# A Nanobody Interface with LivF

The target was the bacterial high-affinity branched-chain amino acid transport ATP-binding protein LivF.

Target sequence: MLSVTDLTVHHGRVAAVQGLSLDVREGEFVGLVGHNGAGKTTTLMTIVGAYRPTSGSVGFDGRDLTRLSPDRILRAGVSMVPEGRRIFGRLSVGENLKIGAICRRERRQVDEDLDRMLERFPVLKKTWHKPGAQLSGGEQQQLAIARALLASPRLLLLDEPTLGLAPLMVDRVFDILEQLHAEGLTILLVEQNAARTIEVADRTYVLRTGGRVQFHGTSEELAAMGDFESAYIGMG

Starting nanobody, numbered sequentially along the chain: EVQLVESGGGLVQPGRSLTLSCAASGFKSSHDIYGWYRQAPGKQRELVAAIFSDLDIYADSVKGRFTISRDNAKNSIYLQMNSLRPEDTALYYCAALFFFIAFEYWGQGTQVTVSS

Backbone model:
Amino acid sequence: MLSVTDLTVHHGRVAAVQGLSLDVREGEFVGLVGHNGAGKTTTLMTIVGAYRPTSGSVGFDGRDLTRLSPDRILRAGVSMVPEGRRIFGRLSVGENLKIGAICRRERRQVDEDLDRMLERFPVLKKTWHKPGAQLSGGEQQQLAIARALLASPRLLLLDEPTLGLAPLMVDRVFDILEQLHAEGLTILLVEQNAARTIEVADRTYVLRTGGRVQFHGTSEELAAMGDFESAYIGMG
Amino acid sequence: EVQLVESGGGLVQPGRSLTLSCAASGFKSSHDIYGWYRQAPGKQRELVAAIFSDLDIYADSVKGRFTISRDNAKNSIYLQMNSLRPEDTALYYCAALFFFIAFEYWGQGTQVTVSS
């Protein structure tokens, strides 16, 4: 489904991502983990067309996304939950959700999907008229996920969706992602905390400083690497 | 610096038309969502129309009467408002929403009053 090949991305003269390759198969839940500054956010922002790569390519179901604008990538079926929730604080919950569906033309189907979304996230129905800024951080995160899902994506990208959340809300976010995956959604999850991501993902890519893939594997394969935690956490 | 300046508001009779303009400056991105929002006295701000590249959405209350458009050469966003009704009376805001990092920039607003 997604194929990132030899991706290199610069911020000014600094290479944030260097020769990064990864793939995500349809229906797969893939983790991307690494320390802050390892190129995780840069990789996602390049996939969605917010950044232009210096070199390399991004493919999606045989289509080259590398030079497409973000609106075309969204229409191709790639949606993102950005770091820091990034809901529109002055817009109501309902208005934030409607913006999520801007790429869609079929009004009846959007209304049906919205109803299902409010069933999945009952707090959004309760707070429909509230400005996004009045929601708690956990409620804002649910809104951000729901908004991204209203684009009816085939691939959902998430950038550290549990950052700064209380433990119960972290559990809630992972439960939501596992449910979505069980329903057939393809997911690429960026997290700093490797342990929980590896536990839920089918495969995980581990980035090192400089935006390079250090290694990747299934949860079982990574657990079988006796030095994995030492190598990743730097304890060895 | 990002700036949005609305113009074209005024007093009009029911059934008439009005065109709002929004001049945008300081943007370097082609992937912004531009929108028109309105706030009537004592009410919350509501979305009227939004445009993202060649995609647009409208509030149900204005479908078929209002049209949003963008002129990239002038870096301007327009709202053509036809068949105006008294309930369209509001302060109309132009906004730029940067979808993936969720920046929001708002203009000062332009008043539209529909009354006989």
């Amino acid at each position: 489904m997604l194929s990132v090949t030899d991706l290199t991305v610069h911020h000014g003269r600094v290479a944030a991502v260097q020769g990064l390759s990864l793939d995500v198969r349809e229906g797969e839940f893939v983790g991307l983990v690494g320390h802050n500054g390892a190129g995780k956010t840069t990789t996602l922002m390049t996939i969605v067309g917010a950044y232009r790569p210096t070199s390399g390519s991004v493919g999606f179901d045989g289509r080259d996304l590398t030079r497409l604008s973000p609106d075309r990538i969204l229409r191709a079926g790639v949606s993102m939950v950005p770091e820091g929730r990034r809901i529109f604080g002055r817009l109501s919950v309902g208005e934030n959700l409607k913006i999520g569906a801007i790429c869609r033309r079929e009004r009846r189907q959007v209304d049906e999907d919205l109803d299902r979304m409010l069933e999945r996230f009952p707090v959004l129905k309760k707070t429909w008229h509230k400005p996004g800024a009045q929601l708690s951080g956990g409620e804002q995160q649910q809104l951000a996920i729901a908004r991204a899902l209203l684009a009816s994506p085939r691939l959902l990208l998430l950038d550290e969706p549990t950052l700064g959340l209380a433990p119960l809300m972290v559990d809630r976010v992972f439960d939501i992602l596992e449910q979505l995956h069980a329903e057939g959604l393809t997911i690429l999850l960026v997290e700093q905390n490797a342990a929980r991501t590896i536990e839920v993902a089918d495969r995980t890519y581990v980035l090192r400083t400089g935006g390079r893939v250090q290694f990747h594997g299934t949860s079982e394969e990574l657990a079988a690497m006796g030095d994995f935690e030492s190598a990743y956490i730097g304890m060895g | 610096e990002v700036q949005l300046v609305e113009s074209g508001g005024g007093l009009v009779q029911p059934g008439r038309s009005l065109t709002l303009s929004c001049a945008a400056s300081g943007f370097k991105s082609s992937h912004d969502i531009y929108g028109w929002y309105r706030q009537a006295p004592g009410k919350q701000r509501e979305l009227v129309a939004a445009i993202f590249s060649d995609l647009d959405i409208y509030a149900d209350s204005v479908k078929g009467r209002f049209t949003i458009s963008r002129d990239n050469a002038k870096n301007s966003i327009y709202l053509q408002m036809n068949s105006l009704r008294p309930e369209d009376t509001a302060l109309y805001y132009c906004a730029a929403l940067f979808f993936f990092i969720a920046f929001e920039y708002w203009g000062q607003g332009t008043q539209v009053t529909v009354s006989s």

All structures and outcomes described here were predicted by a model, and none was verified by measurement.

## CDR2 beside target Asp71 and Arg75

In trial 1, changing binder Asp54 to Glu and Leu55 to Asn was a predicted gain for binding. Asp54 had formed a salt bridge with target Arg75 but also sat near the negative target Asp71, whereas Glu54 made no lasting contact. Leu55 had rested against target Arg75 and Cys103; Asn55 kept the cysteine contact and hydrogen-bonded to the arginine. Relief of repulsion or the new bond may have helped, but the replacements were not tested separately. Both entered the working design, the best design up to that point.

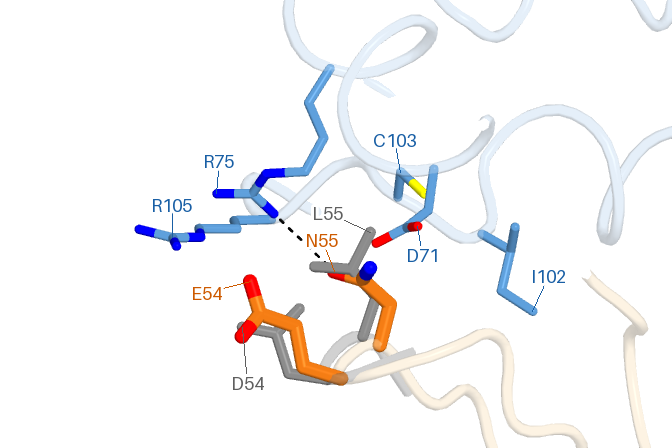
Binder Asp54 to Glu and Leu55 to Asn, with old side chains in gray, new ones in orange, and target residues, including Asp71, Arg75 and Cys103, in blue. Here and below, any dashes link polar atoms that lie close in one sampled model; some don't hold up in repeat predictions, and the text doesn't count them.

## CDR3 and CDR2 near charged target residues

In trial 2, the binder was modified by Glu104 to Arg, and its predicted affinity fell sharply. Glu104 had lain against target Phe88 and Arg90 and accepted a backbone hydrogen bond from target Gly89. The variant could not be placed reliably on the target. Arginine probably suffered because it could not accept that bond and brought positive charge toward Arg90. Glu104 stayed.

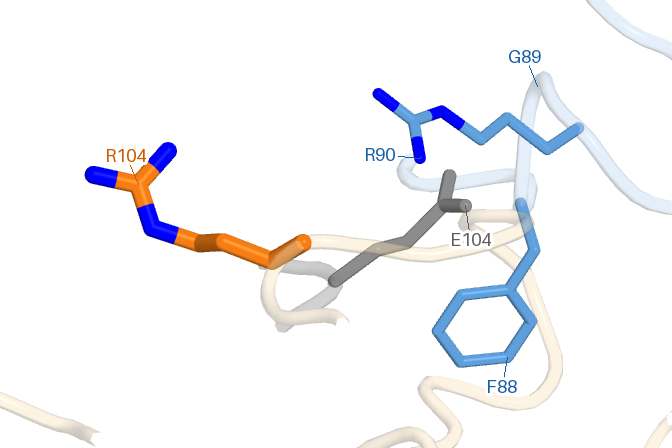
Binder Glu104 to Arg, overlaid on the earlier pose beside target Phe88, Gly89 and Arg90.

In trial 3, the model indicated that binder Ser53 to Arg with Phe99 to Asp greatly weakened the interface. Arg53 exchanged serine's hydrogen bond to target Asp71 for a salt bridge and reached target Ser69. Phe99 had touched target Phe88 and Arg147, but Asp99 found no stable partner, and binder Ile33 and Phe100 lost target Ile99 and Pro70, respectively. Lost nonpolar contact may have outweighed the salt bridge. Neither replacement was kept.

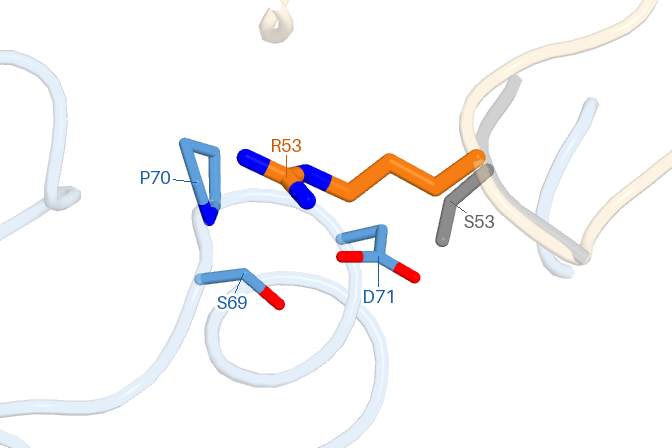
Binder Ser53 to Arg beside target Ser69, Pro70 and Asp71.

## CDR3 and the surface around target Met45

In trial 4, the variant with binder Phe98 to His and Ile101 to Leu was predicted to bind far better. Position 98 only grazed target Phe88 in either form. Leu101 preserved a backbone hydrogen bond to target Arg86 and added contact with target Met45. Nearby, binder Phe99, Phe100 and Ala102 gained target Gly100, Leu74 and Ile87, respectively. Leucine's different branching may have seated the loop more closely, although His98 could also have contributed. Both were carried forward.

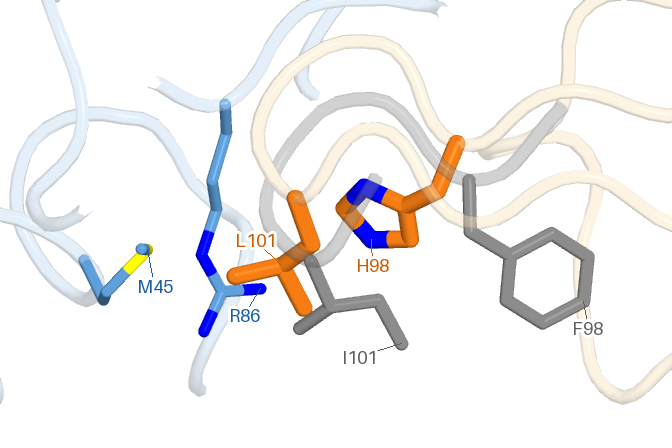
Binder Phe98 to His and Ile101 to Leu, with target Met45 and Arg86.

For trial 5, binder Phe100 to Ser, the computed verdict was worse binding. The ring had nestled among target Val48, Pro70, Leu74 and Met80, while serine offered only a hydrogen bond to the Met80 backbone. Other contacts changed in both directions, but a small polar side chain apparently could not substitute for a ring on this hydrophobic patch. The working design retained Phe100.

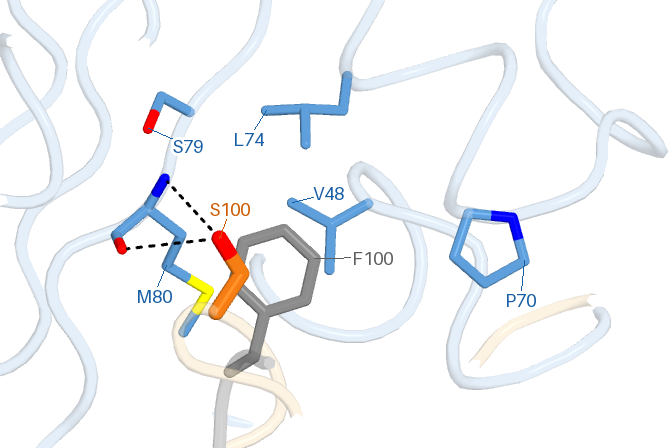
Binder Phe100 to Ser among target Val48, Pro70, Leu74 and Met80.

## CDR2 against the target helices

According to the structural model, binder Ile57 to Leu in trial 6 left binding essentially unaffected. Both isomers leaned on target Lys98 and Ile102, suggesting that either aliphatic shape suited this spot. Ile57 remained.

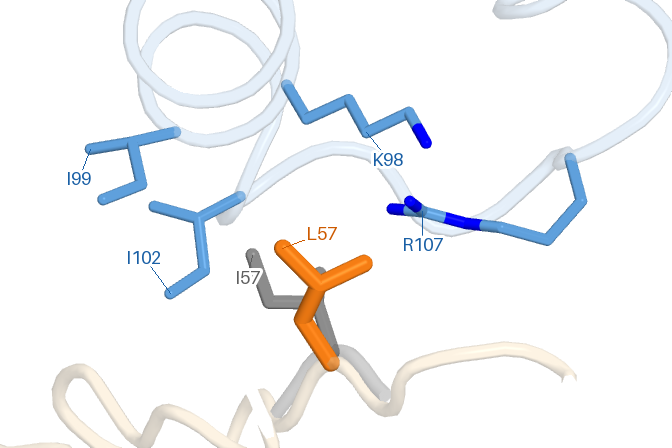
Binder Ile57 to Leu near target Lys98, Ile99 and Ile102.

In trial 7, binder Ser53 to Gln brought a gain in predicted binding. Glutamine stayed against target Asp71 but gave up serine's hydrogen bond, and binder Asn55 bonded to that aspartate instead. Binder His31 gained target Ala50, and binder Phe100 traded target Leu74 for Met45, while some other packing disappeared. The benefit may have come from this wider adjustment, since the local contacts did not explain it. Gln53 joined the working design.

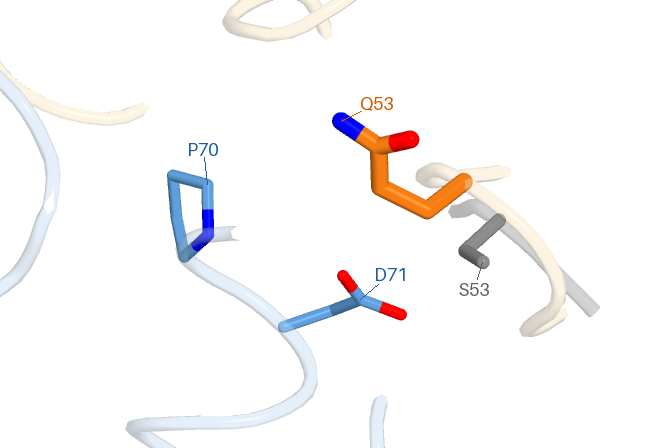
Binder Ser53 to Gln beside target Pro70 and Asp71.

## CDR1 and CDR3 around target Pro70

Trial 8 changed binder His31 to Pro and Phe99 to Leu, and modelled affinity dropped steeply. His31 had touched target Ala50 and Pro70, and proline held neither. Phe99 had by then lain against target Leu74, whereas Leu99 met target Phe88. Proline may have constrained CDR1, and leucine may have covered the surface less well, but their effects could not be separated. Both were discarded.

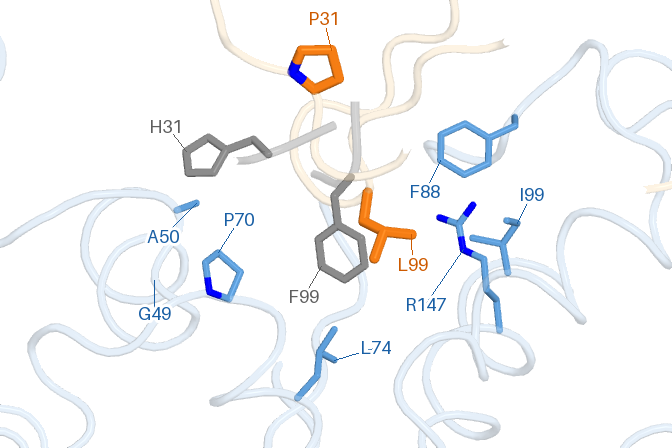
Binder His31 to Pro and Phe99 to Leu, with target Ala50, Pro70, Leu74 and Phe88.

In trial 9, the model suggested that binder His31 to Thr with Ile57 to Leu left the interface about as strong. Thr31 kept target Ala50 but lost Pro70; Leu57 kept target Ile102 and exchanged Ile99 for Lys98. Binder Leu101 also picked up target Met45. Histidine therefore seemed dispensable in this combination, but the working design was unchanged.

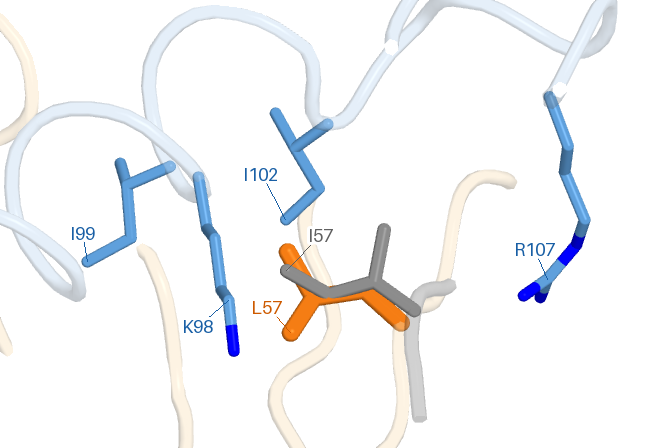
Binder Ile57 to Leu alongside target Lys98, Ile99, Ile102 and Arg107.

In trial 10, the binder's Phe100 to Ser variant, now carrying Gln53, was again predicted to bind worse. Phenylalanine had contacted target Met45, Val48, Ala50, Pro70 and Met80, while serine merely brushed target Met80, Pro82 and Arg147. The binder shifted, and its Asn55 lost hydrogen bonds to target Asp71 and Arg75. This suggested that the ring helped position the whole binder, and Phe100 was kept.

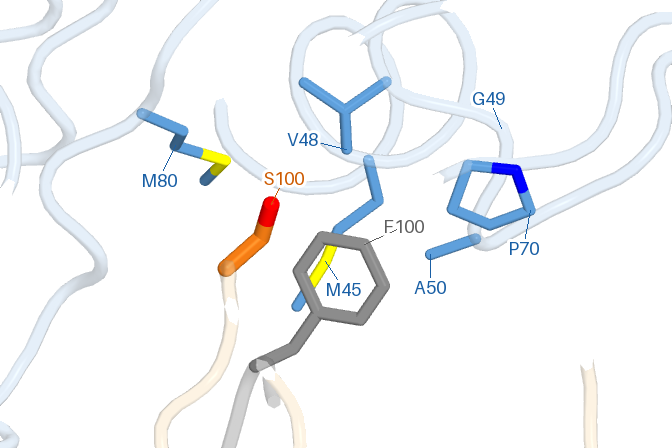
Binder Phe100 to Ser among target Met45, Val48, Ala50, Pro70 and Met80.

## Loop positions bordering the interface

For trial 11, binder Asp32 to Tyr with Phe103 to Thr, the prediction was better binding. Neither position held a persistent target contact before or after. Elsewhere, binder Ile57 gained target Lys98 and binder Phe99 gained target Pro70, while binder Asn55 lost its bond to target Asp71 and binder Phe100 lost target Met80. An indirect effect on loop shape was possible, but the contacts gave no clear explanation. Both replacements entered the working design.

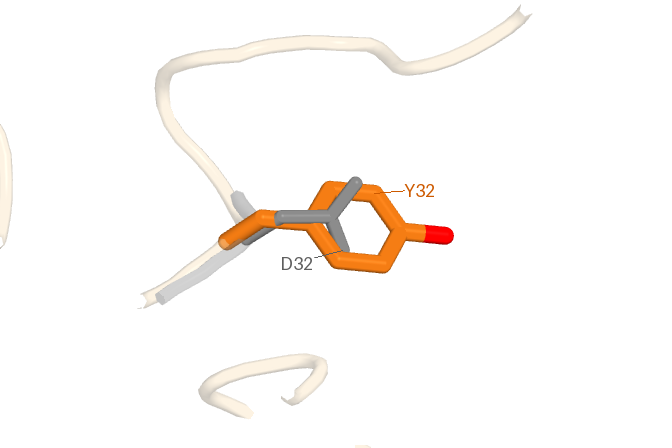
Binder Asp32 to Tyr, with no target residue near enough to be drawn.

## The surface around target Phe88 and Ile102

In the structural model, binder Ile33 to Leu with Ala102 to Arg decreased binding in trial 12. Leu33 settled against target Ile99 and Ile102, which isoleucine had only skimmed. Arg102 kept alanine's contacts with target Arg86 and Phe88 and bonded to the Arg86 backbone, but it approached the positive target Arg147. Repulsion, along with packing lost by binder Phe52, Ile57 and Phe99, may have outweighed new CDR2 hydrogen bonds to target Asp71. The pair was dropped.

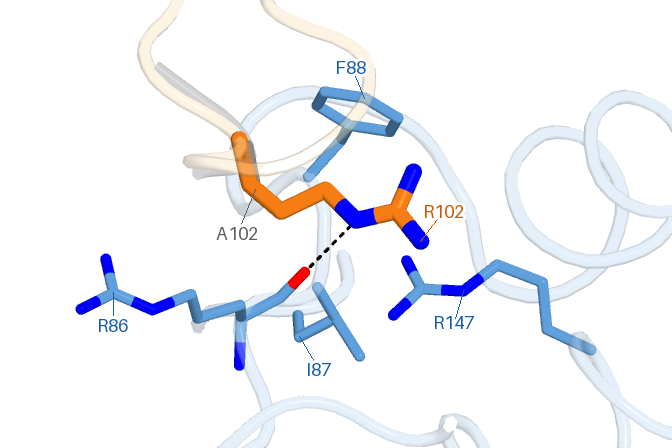
Binder Ala102 to Arg near target Arg86, Phe88 and Arg147.

In trial 13, binder Ile33 to Trp with Ala102 to Tyr was a large predicted loss for binding. Trp33 pressed on target Ile99. Tyr102 extended beyond alanine's partners to target Pro82, Ile87 and Arg147, hydrogen-bonding to the last. However, binder Phe52 lost target Ile102 and Cys103, and binder Leu47 lost its packing against target Glu95. Added bulk may have won local contacts by prying away other parts of the interface. Ile33 and Ala102 stayed.

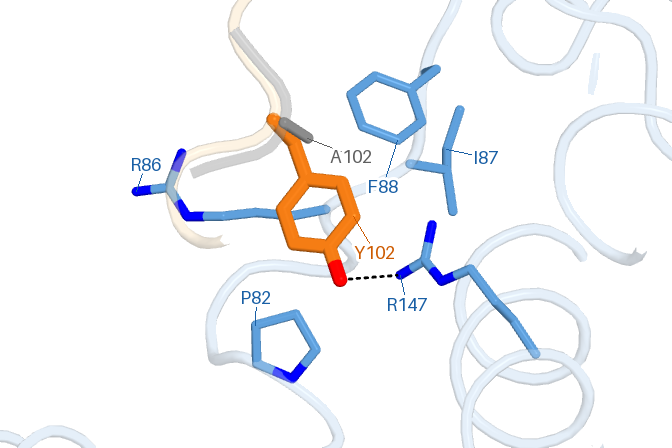
Binder Ala102 to Tyr among target Pro82, Arg86, Ile87, Phe88 and Arg147.

Trial 14 altered the binder through Ile57 to His and Glu104 to Gln, and its expected affinity fell. Ile57 had covered target Lys98, Ile99 and Ile102, whereas histidine scarcely reached target Ile102 and Arg107. Gln104 kept the contacts with target Phe88 and Arg90 but lost the backbone bond to target Gly89. Poorer packing, the missing bond or the loss of negative charge beside Arg90 could each have mattered. Neither replacement was retained.

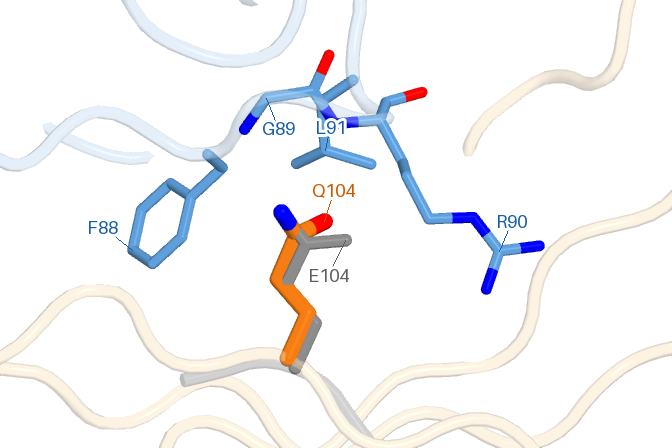
Binder Glu104 to Gln beside target Phe88, Gly89, Arg90 and Leu91.

In trial 15, the model indicated that binder Ala50 to Tyr weakened the interface. Alanine had hardly reached target Ile102, while tyrosine engaged both target Ile99 and Ile102. Binder Arg45 gained a salt bridge to target Glu95, but binder Leu47 lost its backbone bond and packing there, and binder Ile57 lost target Lys98. The ring probably acted as a wedge, and alanine was kept.

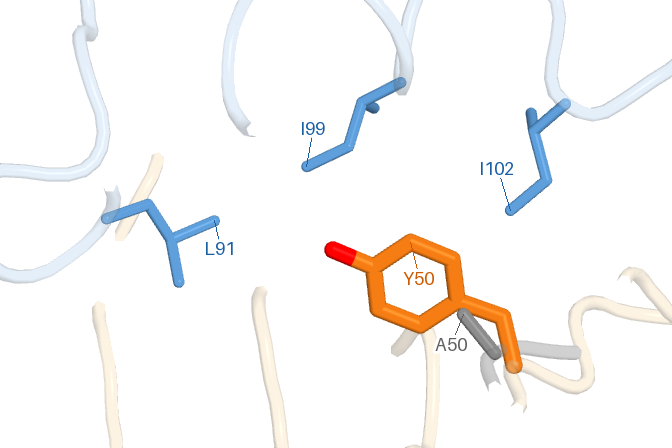
Binder Ala50 to Tyr near target Leu91, Ile99 and Ile102.

## The interface as a whole

The best design was the one from trial 11, carrying Tyr32, Gln53, Glu54, Asn55, His98, Leu101 and Thr103. It was predicted to bind far better than the starting nanobody, with a confidently modelled interface.

Final sequence: EVQLVESGGGLVQPGRSLTLSCAASGFKSSHYIYGWYRQAPGKQRELVAAIFQENDIYADSVKGRFTISRDNAKNSIYLQMNSLRPEDTALYYCAALHFFLATEYWGQGTQVTVSS

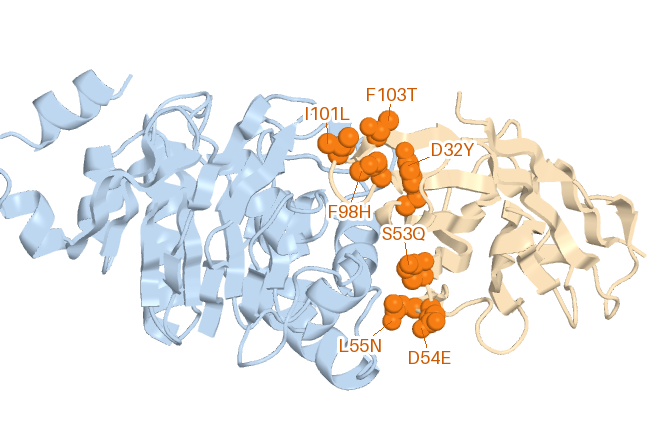
The final complex, with the target in pale blue, the binder in pale orange, and side chains that differ from the start as orange spheres.

The predictions favored a largely hydrophobic interface. Binder Phe100 made the clearest case for a large nonpolar side chain, lying over target Met45, Val48, Ala50 and Pro70, with the aromatic binder Phe99 beside it. Around target Ile102, the favored binder had an aromatic Phe52 and an aliphatic residue at 57, while its Tyr37 and Trp106 covered target Leu91.

Among polar groups, the predictions favored acidic binder Glu104 against the backbone of target Gly89 and Arg90, and the neutral amides of binder Gln53 and Asn55 near target Asp71. The best design also preserved backbone bonds from binder Leu47 and Leu101 to target Glu95 and Arg86.

They disfavored positive charge at binder position 104, a small polar residue at 100 and a bulky ring at 50. Less certainly, because the replacements came in pairs, they also disfavored removing the ring at 99 or enlarging 33 and 102. New contacts tended not to improve predicted binding when they displaced established packing.